# Reshaping a minibinder against a Halanaerobiaceae flagellar protein

The target was a flagellar protein from Halanaerobiaceae, possibly a single domain of it.

Target sequence: MSNNEITAEESREKLFIDQLNEVSVLKFSKNALHSLSISDSGLSVRDLQQLQLGFEKAANKGSEVSLIIVNNIAYIVSIKNSTVITALSDYGTKKKVVNEIDSIVFM

Starting binder: SNISYPPILVILFGEKIGIEVLKEVRKAKSNKEIGEVGLKALEKLKRDPSIFKGVDPEFRERMLKMLEKVVERFLSQ

This is the structural model for those sequences.
Amino acid sequence: MSNNEITAEESREKLFIDQLNEVSVLKFSKNALHSLSISDSGLSVRDLQQLQLGFEKAANKGSEVSLIIVNNIAYIVSIKNSTVITALSDYGTKKKVVNEIDSIVFM
Amino acid sequence: SNISYPPILVILFGEKIGIEVLKEVRKAKSNKEIGEVGLKALEKLKRDPSIFKGVDPEFRERMLKMLEKVVERFLSQ
Repeated sequence: MSNNEITAEESREKLFIDQLNEVSVLKFSKNALHSLSISDSGLSVRDLQQLQLGFEKAANKGSEVSLIIVNNIAYIVSIKNSTVITALSDYGTKKKVVNEIDSIVFM
Repeated sequence: SNISYPPILVILFGEKIGIEVLKEVRKAKSNKEIGEVGLKALEKLKRDPSIFKGVDPEFRERMLKMLEKVVERFLSQ
């Protein structure tokens, strides 16, 4: 109960972060953000550009869920929801995430 | 709490500037103050293009314009 309340500071920070997420056109799920945060390197602006181009390519082919590879990181992306579902770092440990990937895009 | 920061700040501002932005946003007492933090960060990005290495100029310009819109929204509050 007490942990469900958001302070004014947390609310302003959340709003700012949410609006910054819209800059990339792609949204990142909490799982994807967590995976990226533990990798130490993060996602560069160049990688973001490549990921967005891969998203556009998958969308143009009518994909619904795509695996997009940028710099040895595999992004599982819901094309329908414009959302990165998860990110798998350099050594891909395949967690059971999505069984219905319908395209793969190498960037 | 801990130093874990949202990856979007590092993506958009680079590690050094992104961490500074987070710290200043957490100290801010209004949306307008967040806008002022964002404006300073945006000016730093424009002077130091290193995070845009390998980025198409059109994508960089689009990203910068969208960041300006976010900053303006906060400054107007």

All structures and effects on binding described here were computed, not measured.

## The binder's loops and the patch around target Val45

The first mutant had aspartate in place of the binder's loop residue Glu20, and computed binding went up. Neither side chain kept a lasting contact with the target, so the gain had no evident local cause. The binder resettled, however: its Ser4 hydrogen-bonded to the backbone of target Val25, and its Pro7 traded target Leu33 for Leu20. This mutant became the reference.

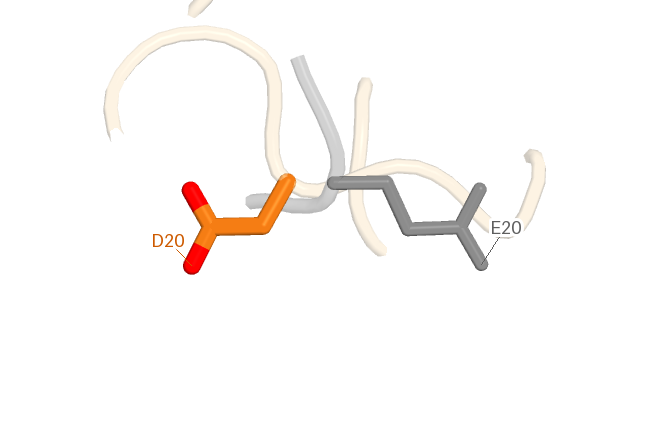
Aspartate in place of Glu20, with the old binder overlaid on the new pose and no target residue near enough to draw; close-ups show old side chains in gray, new ones in orange and target residues in blue. Only one of the repeated predictions is pictured each time, with dashes for its possible hydrogen bonds; the text follows the consensus of the predictions, so the two can differ.

Arginine in place of Phe59, on the binder's fourth helix, was predicted to be harmful. The ring had rested against target Val45 and Gln49, whereas arginine found no regular partner and the binder moved. A flexible, charged side chain was probably a poor cover for this partly nonpolar surface.

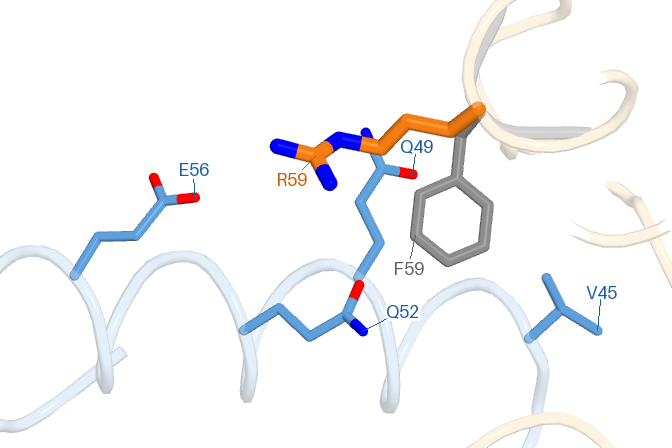
Arginine in place of Phe59, with target Val45, Gln49, Gln52 and Glu56.

With alanine in place of Ser4, in the binder's N-terminal loop, computed binding held level. Serine had touched target Ser24 and Val25, while alanine only grazed Val25 and Gln52. The hydrogen bond to the Val25 backbone went with the hydroxyl and was apparently dispensable. Like the other neutral changes, this one was not kept.

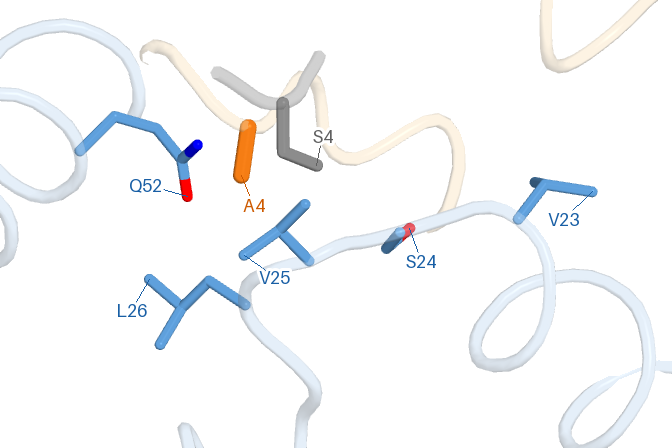
Alanine in place of Ser4, with target Ser24, Val25 and Gln52.

Tyrosine in place of the binder's Phe59 was predicted to be harmless. It met target Val45 and Gln49 just as phenylalanine had. Set beside the arginine mutant, this suggested that the position needed an aromatic ring and had room for a hydroxyl.

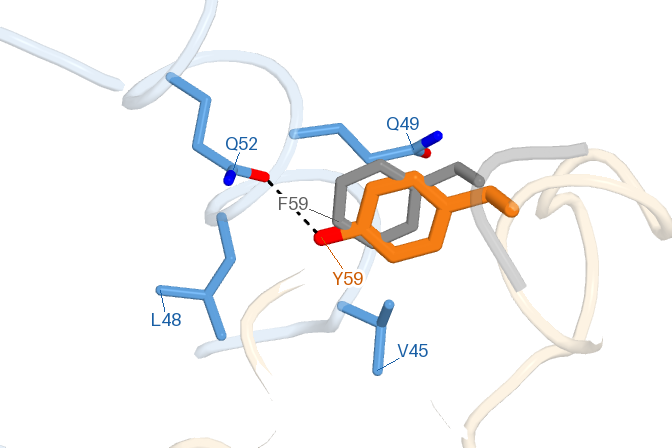
Tyrosine in place of Phe59, with target Val45, Leu48, Gln49 and Gln52.

Histidine in place of Phe52, in a binder loop, was inferior by the score. Both rings reached target Val45, but the binder slid and its Ser4 came away from target Val25. The smaller, more polar imidazole may have been a poorer match for valine's methyl groups.

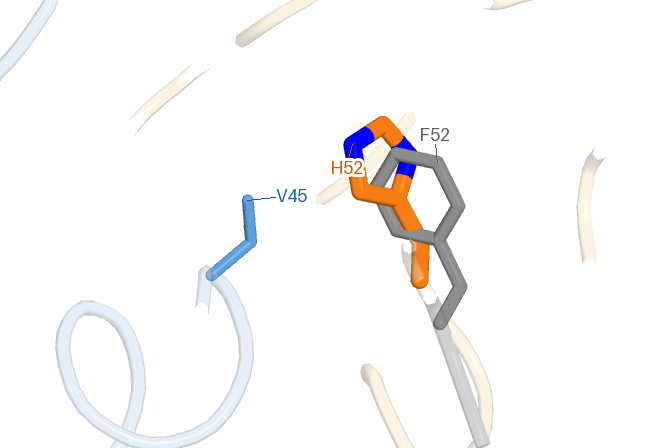
Histidine in place of Phe52, with target Val45.

A mutant with tyrosine in place of the same Phe52 was also expected to be a weaker binder. The contact with target Val45 survived, and binder Leu12 even gained one with target Leu43, so the contacts did not account for the drop. As with histidine, a polar group may have been unwelcome here.

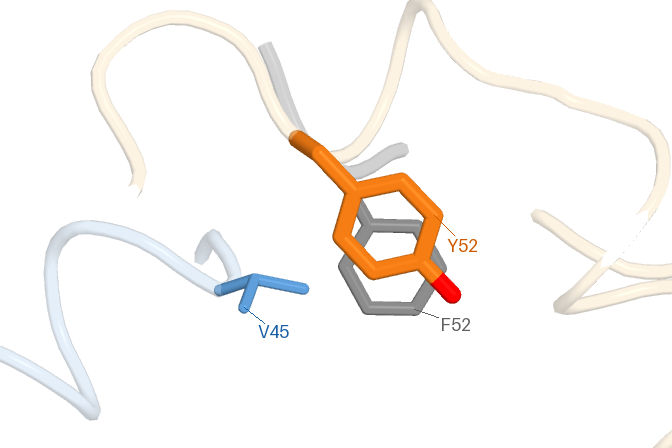
Tyrosine in place of Phe52, with target Val45.

## The first helix and the loops around the interface

Methionine in place of Ile8, on the binder's first helix, left computed binding about where it was. It kept isoleucine's contacts with target Leu20, Phe28 and Leu33 and added Asn21. This hydrophobic patch seemed to accept a branched or an unbranched nonpolar side chain equally well.

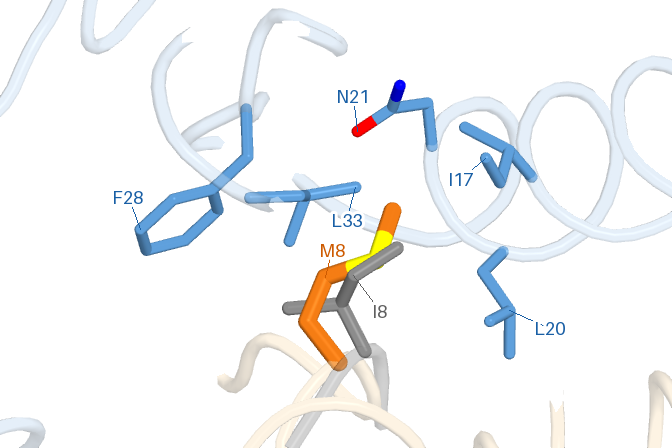
Methionine in place of Ile8, with target Leu20, Asn21, Phe28 and Leu33.

Tyrosine in place of the binder's loop residue Lys29 was neutral by the score. Each merely brushed target Arg12. A ring can stack against arginine, but no firm contact of that kind appeared.

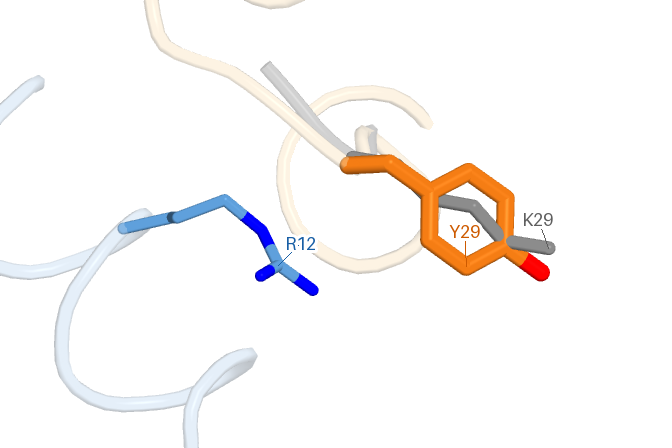
Tyrosine in place of Lys29, with target Arg12.

Putting glutamine in place of Lys53, in another binder loop, was predicted to be harmless. Lysine had only skimmed target Arg46, and glutamine had no consistent partner. Removing a positive charge near that arginine brought no evident benefit.

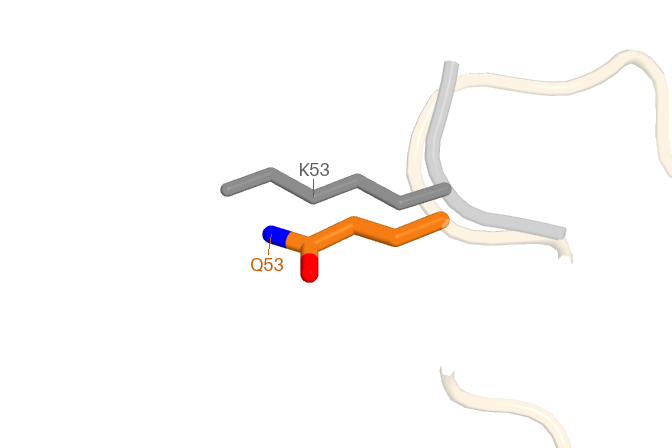
Glutamine in place of Lys53, with no target residue near enough to draw.

With lysine in place of Ile3, near the binder's N-terminus, computed binding scarcely moved. Isoleucine had leaned on target Glu56, and lysine added a salt bridge to it, while binder Ser4 lost hold of target Val25. The two effects may have canceled, and exposed salt bridges often yield little because water competes for both charges.

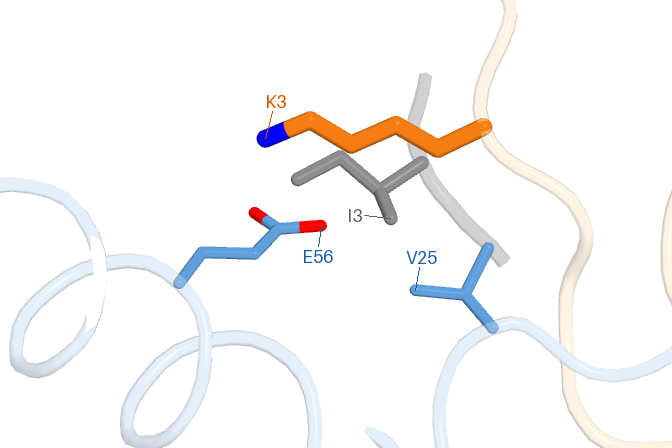
Lysine in place of Ile3, with target Val25 and Glu56.

Tyrosine in place of Ser1, the binder's first residue, sent computed binding down. Neither residue engaged the target persistently. A backbone hydrogen bond from binder Arg26 to target Arg12 disappeared, but the neutral tyrosine 59 and methionine 8 mutants had lost it too, leaving the decline unexplained.

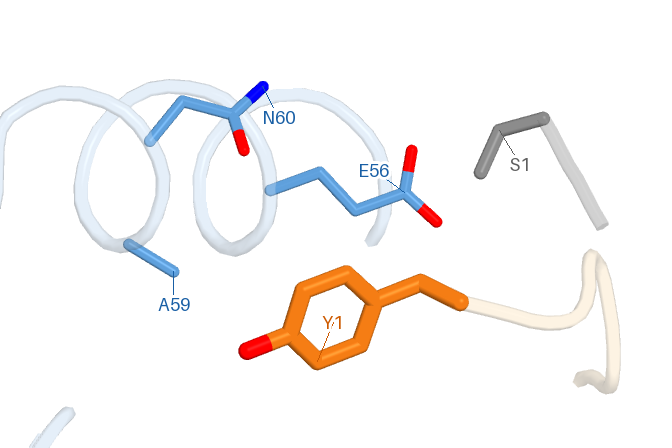
Tyrosine in place of Ser1, with the old binder overlaid on the new pose and target Glu56, Ala59 and Asn60 drawn.

Glutamate in place of the binder's loop residue Asp56 was expected to bind about as well as the reference. The backbone hydrogen bond from this position to target Gln49 was lost. Binder Tyr5 meanwhile hydrogen-bonded to Gln49 and reached target Val45, perhaps making up the difference.

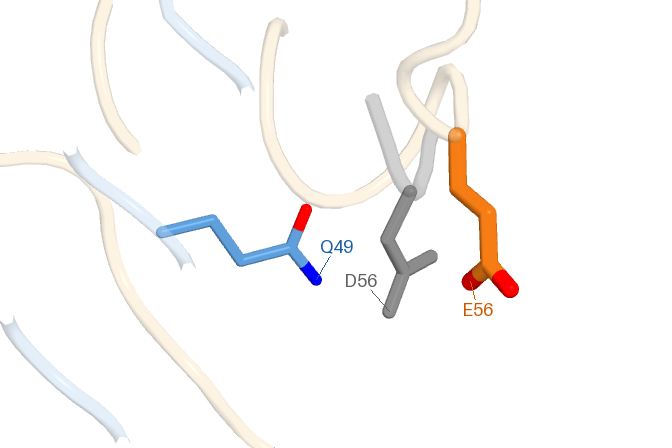
Glutamate in place of Asp56, with target Gln49.

Valine in place of the binder's Phe52 was predicted to be severely harmful. Phenylalanine had covered target Val45, but this mutant could not be placed reliably on the target, so its contacts were unknown. Taken with histidine and tyrosine, it suggested that the position required both bulk and a wholly nonpolar side chain.

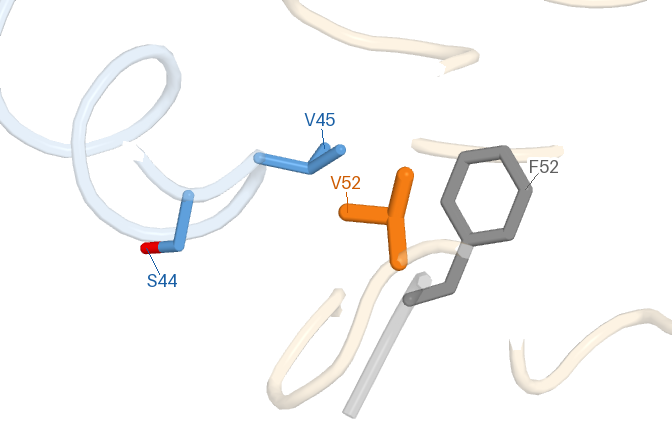
Valine in place of Phe52, overlaid on the reference pose, with target Ser44 and Val45.

## The N-terminal segment and the target's hydrophobic face

A mutant with isoleucine in place of Pro7, early in the binder's first helix, was inferior by the score. Proline had touched target Leu20 and Val23; isoleucine kept only Leu20, which neighboring binder Ile8 lost. Proline suits the first turn of a helix, and its rigidity may have helped position this segment.

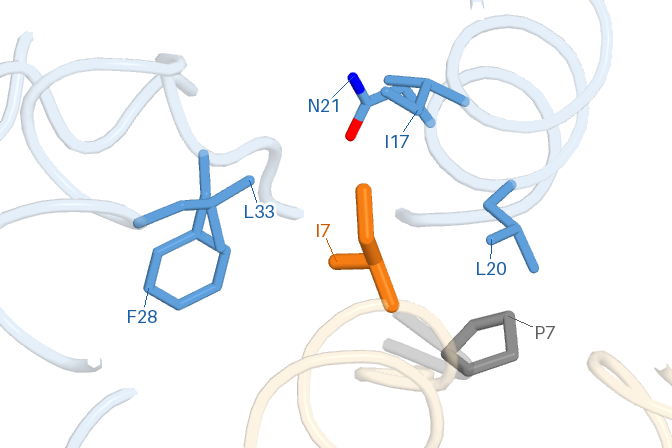
Isoleucine in place of Pro7, with the old binder overlaid on the new pose and target Ile17, Leu20, Phe28 and Leu33 drawn.

With lysine in place of Tyr5, in the binder's N-terminal loop, computed binding fell sharply. Tyrosine had made only glancing contact with target Ser24, and lysine made nothing lasting. The binder shifted, its Ser4 leaving target Val25 and its Pro7 leaving target Val23. The ring may have mattered more to the seating of this loop than its sparse contacts implied.

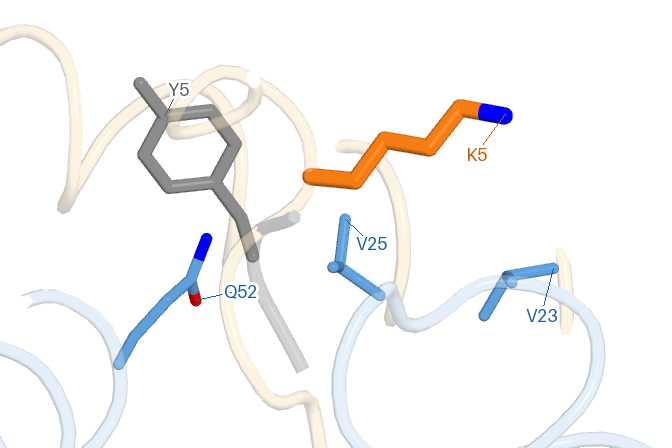
Lysine in place of Tyr5, with target Val23, Val25 and Gln52.

Phenylalanine in place of the same Tyr5 gave what was expected to be a much stronger binder. The complex rearranged, and the ring, formerly just grazing target Ser24, nestled against target Ile17, Lys30 and Leu33. Its backbone hydrogen-bonded to that of target Phe28, while binder Ser4 left target Val25 for Asn21 and Lys27. Shedding the hydroxyl probably let the ring enter a greasy site unsuited to either tyrosine's polar tip or lysine's charge. This mutant became the reference.

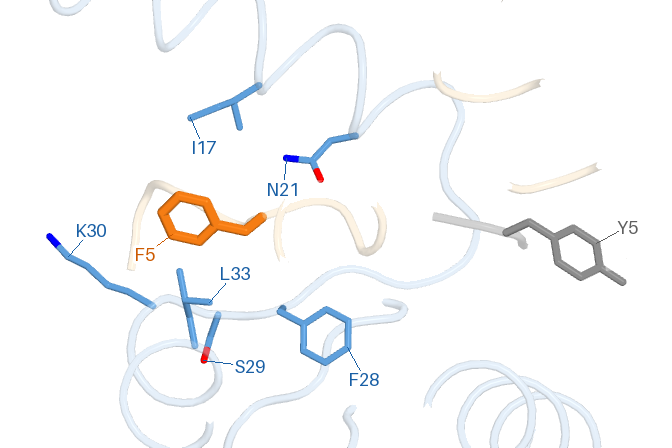
Phenylalanine in place of Tyr5, with the old binder overlaid on the new pose and target Ile17, Phe28, Lys30 and Leu33 drawn.

Leucine in place of Val10, on the binder's first helix, was far inferior to this reference by the score. Valine had fitted among target Phe28, Leu33 and Leu43, whereas leucine only brushed Phe16. The binder was displaced, and its Phe5 lost the backbone bond to target Phe28. The site was probably too tight for the longer side chain.

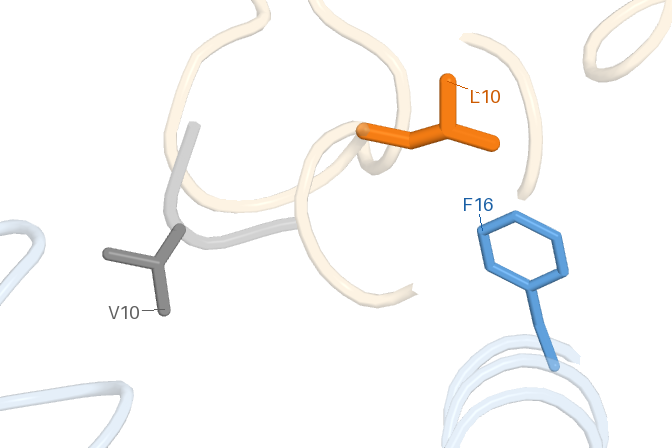
Leucine in place of Val10, with the old binder overlaid on the new pose and target Phe16 drawn.

Alanine in place of Leu9, on the same helix, also drove computed binding steeply down. Leucine had lain against target Leu20, but alanine made only a faint contact with Leu48. Binder Phe5 again lost its bond to target Phe28, moving over to Val45 and Leu48. Leucine's bulk seemed necessary to hold the helix in register.

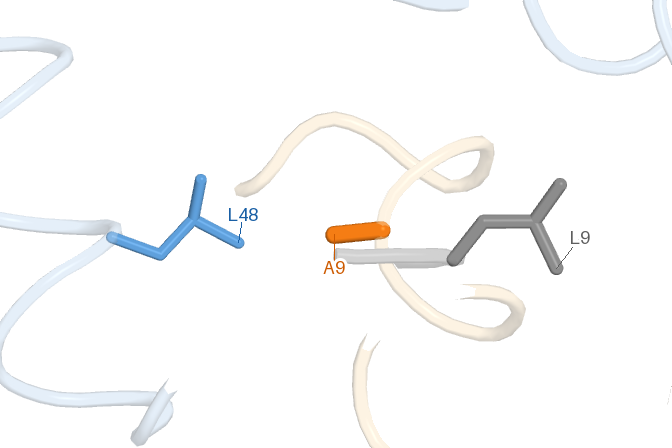
Alanine in place of Leu9, with the old binder overlaid on the new pose and target Leu48 drawn.

## What the target asks of a binder

The best design carried aspartate in place of Glu20 and phenylalanine in place of Tyr5. Its interface was modelled with confidence, and it was expected to be a much stronger binder than the starting design.

Final binder: SNISFPPILVILFGEKIGIDVLKEVRKAKSNKEIGEVGLKALEKLKRDPSIFKGVDPEFRERMLKMLEKVVERFLSQ

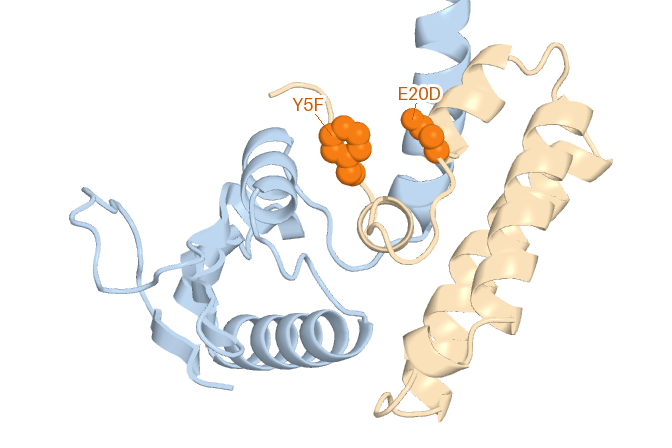
The final complex, with the target in pale blue, the binder in pale orange and side chains that differ from the start as orange spheres.

The predictions favored a closely fitted, nonpolar N-terminal segment on the binder: phenylalanine at 5 against target Ile17, Lys30 and Leu33, proline at 7, a leucine-sized residue at 9 against target Leu20, and compact valine at 10 among target Phe28, Leu33 and Leu43. Around target Val45 they favored phenylalanine at binder position 52 and an aromatic ring at 59. Aspartate at 20 was preferred for no clear reason.

In the final model, binder Val21, Leu22, Val25, Ile34, Val70 and Phe74 also surrounded target Phe16, and binder Arg26 and Arg73 formed salt bridges at the rim, though none of these was varied. The changes tried at binder positions 3, 4, 8, 29, 53 and 56 made little difference in the earlier pose. The predictions argued against a positive charge at 5 or 59, polar or small side chains at 52, tyrosine at 1, replacing the proline at 7, trimming 9 and enlarging 10.